A tyrosine in a long loop lay at the center of the site on the target, a 4-fold beta flower protein from Paraburkholderia. The binder was an antibody Fv, numbered here sequentially along each chain. All structures and effects on binding came from computation, not experiment.

Target: MDRLWTCGGRSLGYRDGDDLWTHDGRHVGRFVGNEVFDRNGRYLGEMMGTSRLVTSQKKIGLVRDGFVPRASRPITTTRYDYSAYPMDDGFEDFPAPENIGG

Starting Fv: VH: EVQLVQSGAEVKKPGASVKVSCKASGYTFTDYSIHWVRQAPGQGLEWIGGIFPKFNGRKYRQKFQGRVTMTADTSTSTVYMELSSLRSEDTAVYYCARLDMLKVSDNHPTGLDVWGQGTLVTVSS VL: DVQVTQSPSSLSASVGDRVTITCRSSQSFLESNRVNFLSWYLHKPGKAPQLLIYEVSNRASGVPDRFSGSGSGTDFTLTISSLQPEDFATYYCMQEVNGSLTFGQGTKVEIK

That tyrosine, target Tyr85, was surrounded by heavy Phe52 and Lys54 of CDR-H2 and heavy Met101 and Leu102 of CDR-H3. The light chain held the preceding stretch, target Tyr80 to Ala84. Each step was compared with the parent, the best design up to that point.

With light N98D, in CDR-L3, computed binding went up. Like the asparagine, the aspartate hydrogen-bonded through its backbone to target Ser83, lay against target Ala84 and bonded to that residue's backbone. These unchanged contacts left the gain unexplained, although a carboxylate may accept a backbone hydrogen bond more strongly. This variant became the parent.

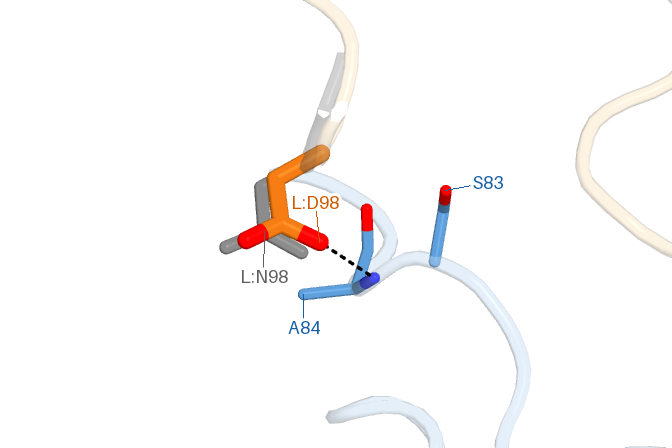
Light N98D beside target Ser83 and Ala84, with the old side chain gray, the new one orange and target residues blue. Throughout, dashed lines are the polar contacts of just the one model drawn; only those that persist from model to model count as bonds in the text.

Next door, light G99Y was expected to reduce affinity. The glycine had only grazed target Ala84, whereas the tyrosine covered target Ser83 to Pro86 and hydrogen-bonded to target Arg52. However, heavy Lys54 lost its packing and backbone hydrogen bond with target Tyr85, and light Phe37 left target Ser83. The ring apparently made room for itself at the expense of existing contacts.

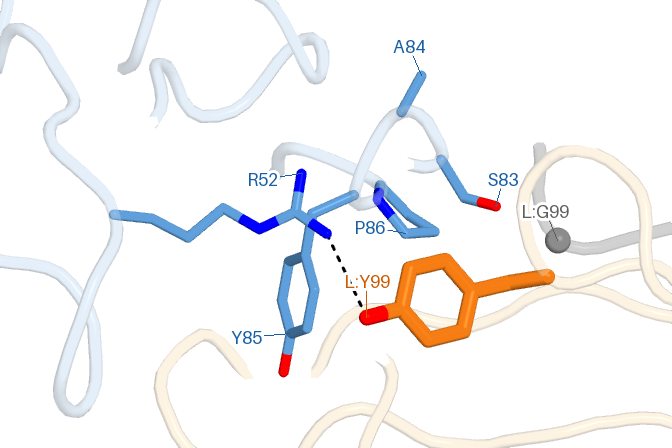
Light G99Y with target Arg52 and Ser83 to Pro86.

Heavy L102V, in CDR-H3, made predicted affinity fall. The valine kept the leucine's packing against target Met48 and Tyr85 and its backbone hydrogen bond to target Ser51, and it also touched target Arg52. The bond from heavy Lys54 to target Tyr85 disappeared, so the shorter, beta-branched side chain may have shifted the fit around the tyrosine.

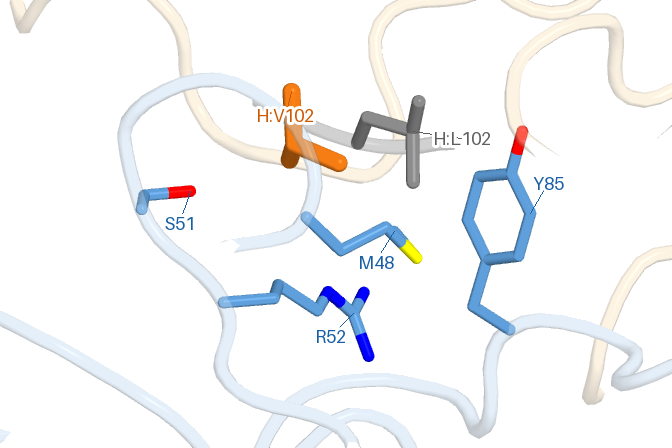
Heavy L102V with target Met48, Ser51, Arg52 and Tyr85.

After heavy M101Y, computed binding went down sharply. The methionine had rested against target Tyr85 while its backbone bonded to target Arg52. The variant could not be placed reliably on the target, so its contacts were unknown. A rigid ring plausibly did not fit where a flexible chain had.

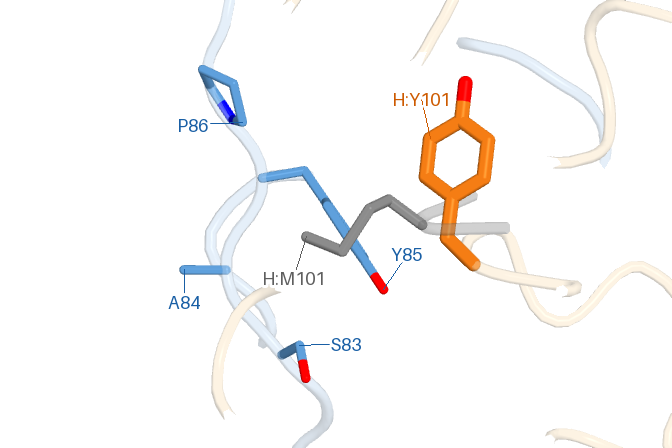
Heavy M101Y with target Ser83 to Pro86.

In CDR-L1, light R34S was expected to reduce affinity. The parent's arginine brushed target Tyr80 to Ala84, while the serine skimmed only Tyr80 and Asp81 of that stretch. Heavy Lys54 again lost its bond to target Tyr85. Such faint contacts explained little, though a long, positive side chain may have suited the nearby target Asp81.

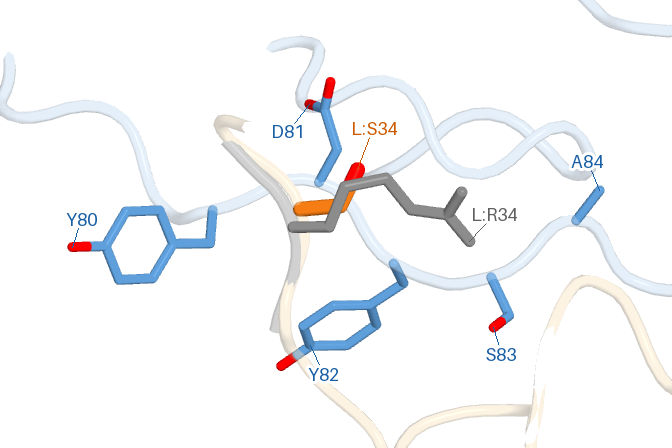
Light R34S with target Tyr80 to Ala84.

With light R34I at the same position, predicted affinity fell steeply, and no dependable model of the complex emerged. Both replacements removed the arginine's reach and charge. A branched hydrocarbon beside this polar stretch may have added a further penalty.

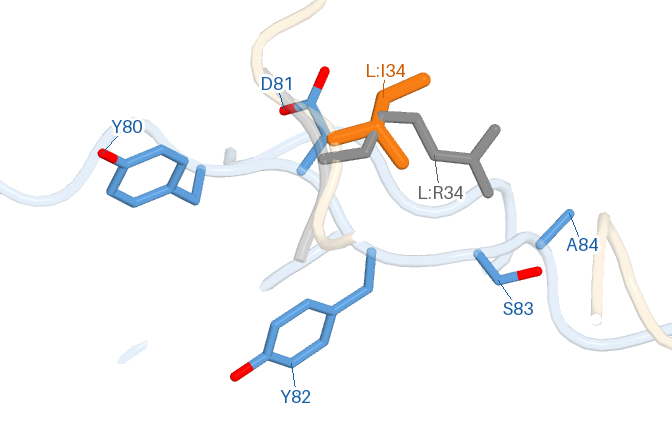
Light R34I alongside target Tyr80 to Ala84.

Heavy F52V/M101Y sent computed binding far down. In the parent, both positions touched target Tyr85, and the phenylalanine also met target Pro86. The variant's placement was too uncertain to read contacts from. Since heavy M101Y alone had already caused a large drop, the effect of heavy F52V remained unknown.

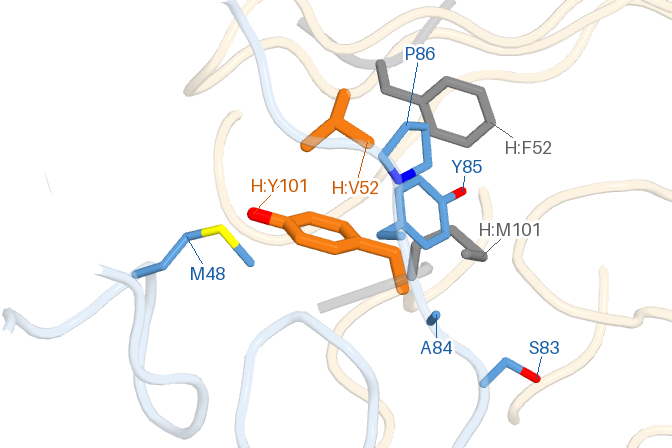
Heavy F52V/M101Y with target Met48 and Ser83 to Pro86.

The pair heavy F55W/light V97Y was expected to reduce affinity greatly. Heavy Phe55 had occupied a hydrophobic patch formed by target Cys7, Met48, Val54, Tyr85, Met87 and Phe91, while light Val97 had scarcely reached target Ser83. No trustworthy pose resulted. Both mutations added bulk, which suggested crowding, but neither could be singled out.

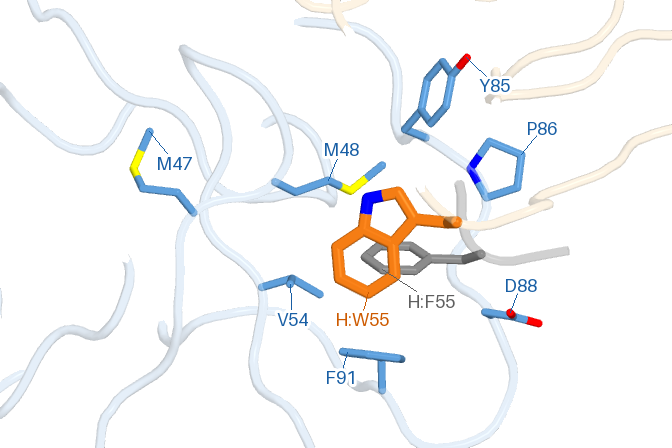
Heavy F55W with target Met47, Met48, Val54, Tyr85, Pro86, Asp88 and Phe91.

When heavy K59L was made in CDR-H2, predicted affinity fell. Leucine touched target Pro86 as the lysine had, but heavy Lys54 lost both its packing and its hydrogen bond with target Tyr85. The cost therefore seemed indirect, perhaps a shift in how the loop sat.

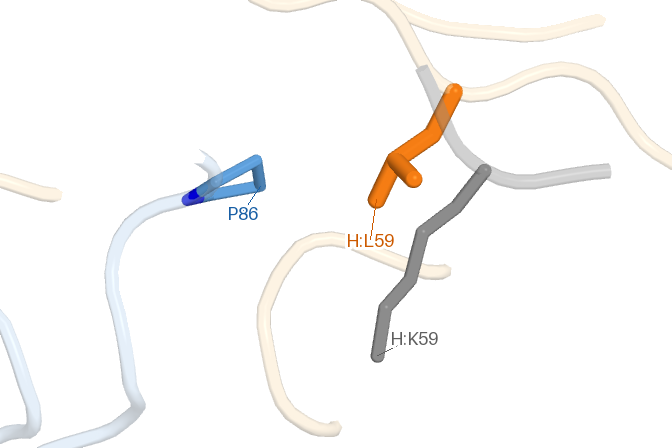
Heavy K59L beside target Pro86.

Heavy K103P, in CDR-H3, brought computed binding down. Proline still lay against target Tyr82 and also reached target Trp5, but it could not replace the lysine's hydrogen bond to that tyrosine. Heavy Lys54 lost its hold on target Tyr85, and heavy Leu102 its bond to target Ser51, as though proline's constrained backbone had disturbed the wider fit.

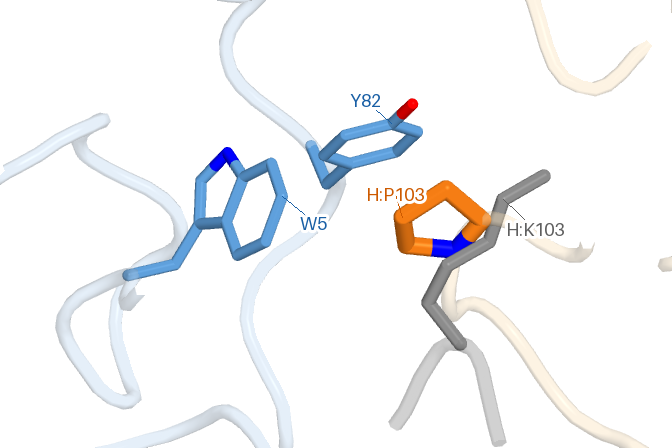
Heavy K103P with target Trp5 and Tyr82, the old binder overlaid on the new pose.

With light D98Y, predicted affinity fell a long way. The aspartate had hydrogen-bonded to target Ser83 and Ala84, and the tyrosine variant gave no credible complex for comparison. The order of aspartate, asparagine and then tyrosine suggested a position suited to a compact hydrogen-bond acceptor.

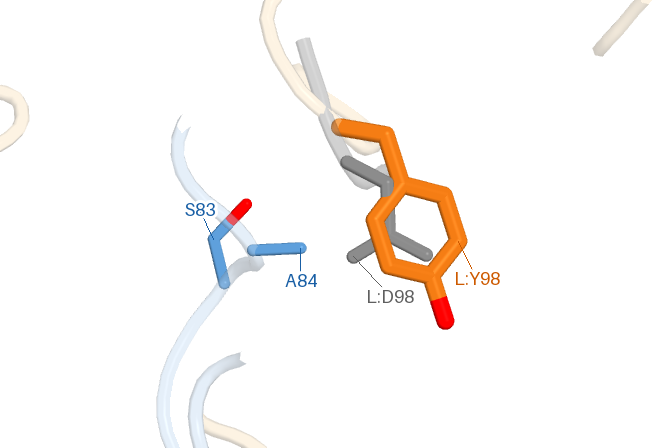
Light D98Y beside target Ser83 and Ala84.

Heavy F55M was expected to enhance affinity greatly. Methionine kept the phenylalanine's hydrophobic partners except target Cys7, and its backbone now bonded to that of target Asp88. Neighboring heavy Asn56 gained packing and a hydrogen bond with the same aspartate, although heavy Leu102 lost its bond to target Ser51. The flexible side chain probably filled the patch while letting CDR-H2 settle closer to the target loop. This variant became the parent.

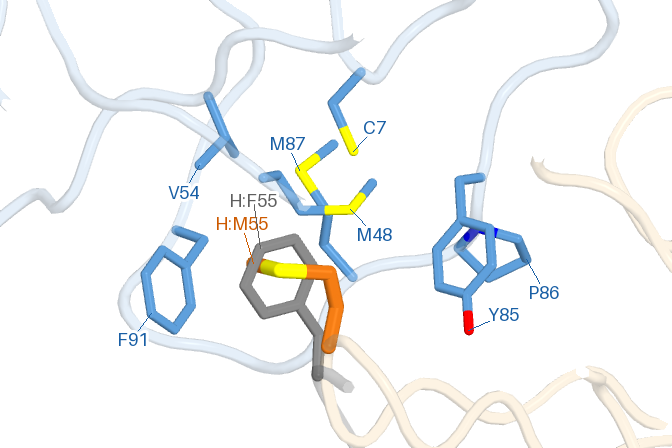
Heavy F55M with target Cys7, Met48, Val54, Tyr85, Pro86, Met87 and Phe91.

After heavy P53L/G57T, in the same loop, computed binding went up. Both original residues had made only glancing contact. Heavy Leu53 now formed a backbone hydrogen bond to target Tyr85, and heavy Thr57 bonded to the backbone of target Pro86 while lying along target Pro86 to Asp88. In exchange, heavy Met55 and Asn56 gave up their bonds to target Asp88, and the methionine left target Val54. The mutations' separate shares were unknown, and both passed into the parent.

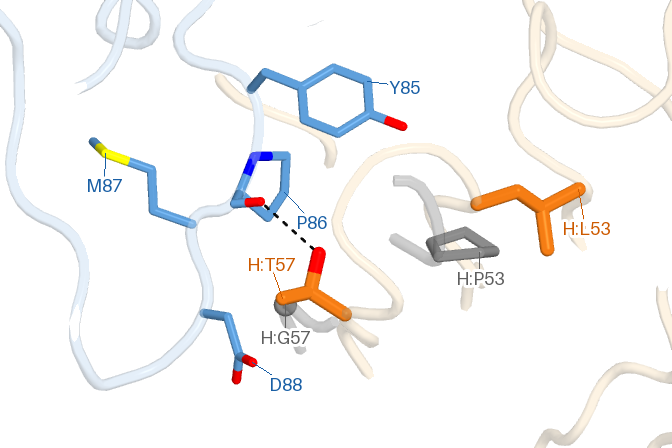
Heavy P53L/G57T with target Tyr85 to Asp88.

Heavy T57K made predicted affinity fall. Lysine still touched target Pro86 and Met87, but lacked the threonine's hydrogen bond and its contact with target Asp88. A short side chain bearing a hydroxyl seemed better matched to the nearby target backbone than a long, charged one.

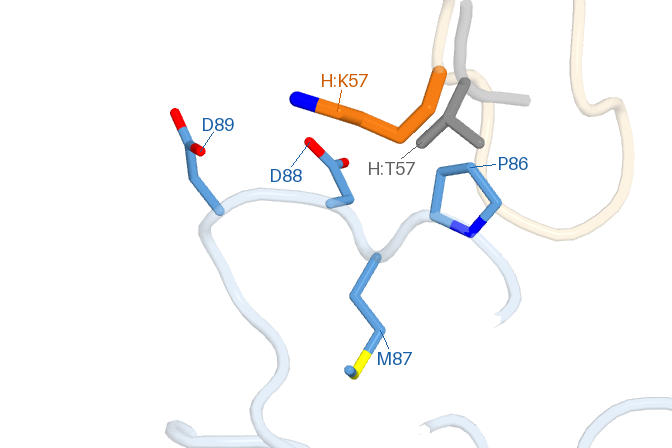
Heavy T57K with target Pro86 to Asp89.

Heavy K54M left computed binding essentially unchanged. Methionine reproduced the lysine's packing against target Met48, Gly49 and Tyr85 and its backbone bond to the tyrosine, suggesting that the charge mattered little. Light Asn33 gained a bond to the backbone of target Arg79 and light Arg34 settled against target Asp81, without net benefit. The parent was retained.

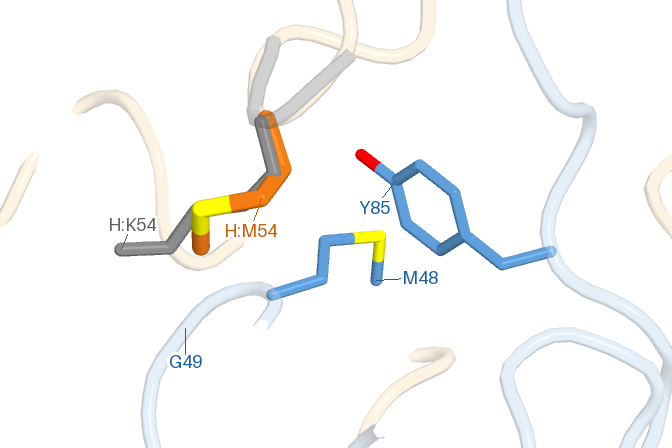
Heavy K54M with target Met48, Gly49 and Tyr85.

The best design overall carried light N98D and heavy P53L/F55M/G57T. Its predicted affinity was far above that of the start, and its interface was modelled with confidence.

Final Fv: VH: EVQLVQSGAEVKKPGASVKVSCKASGYTFTDYSIHWVRQAPGQGLEWIGGIFLKMNTRKYRQKFQGRVTMTADTSTSTVYMELSSLRSEDTAVYYCARLDMLKVSDNHPTGLDVWGQGTLVTVSS VL: DVQVTQSPSSLSASVGDRVTITCRSSQSFLESNRVNFLSWYLHKPGKAPQLLIYEVSNRASGVPDRFSGSGSGTDFTLTISSLQPEDFATYYCMQEVDGSLTFGQGTKVEIK

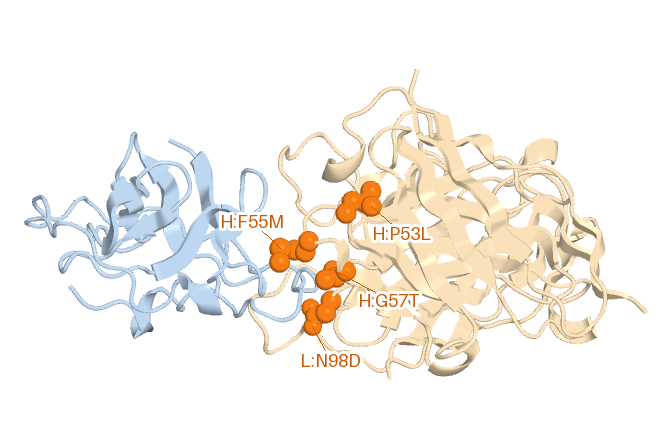
The whole final complex, with the target pale blue, the binder pale orange and side chains that differ from the start as orange spheres.

The predictions favored a binder that enclosed target Tyr85 and hydrogen-bonded along its loop. Heavy Phe52, Met101 and Leu102 supplied packing, together with a long, unbranched side chain at heavy 54, whose backbone bond to the tyrosine vanished in several lower-ranked variants. Flexible methionine was preferred at heavy 55 for the hydrophobic patch, as was threonine at heavy 57, introduced alongside heavy Leu53. On the light chain, the predictions favored a small acidic residue at 98 and arginine at 34. Light Asn33, Val35, Phe37 and Glu96 lined target Tyr80 to Ser83, and heavy Asp106 formed salt bridges with target Arg3 and Arg79, though none of these was varied. The computed results argued against tyrosine at heavy 101, light 98 or light 99, valine at heavy 102, and exchanging the lysines at heavy 59 and 103 for leucine and proline, respectively.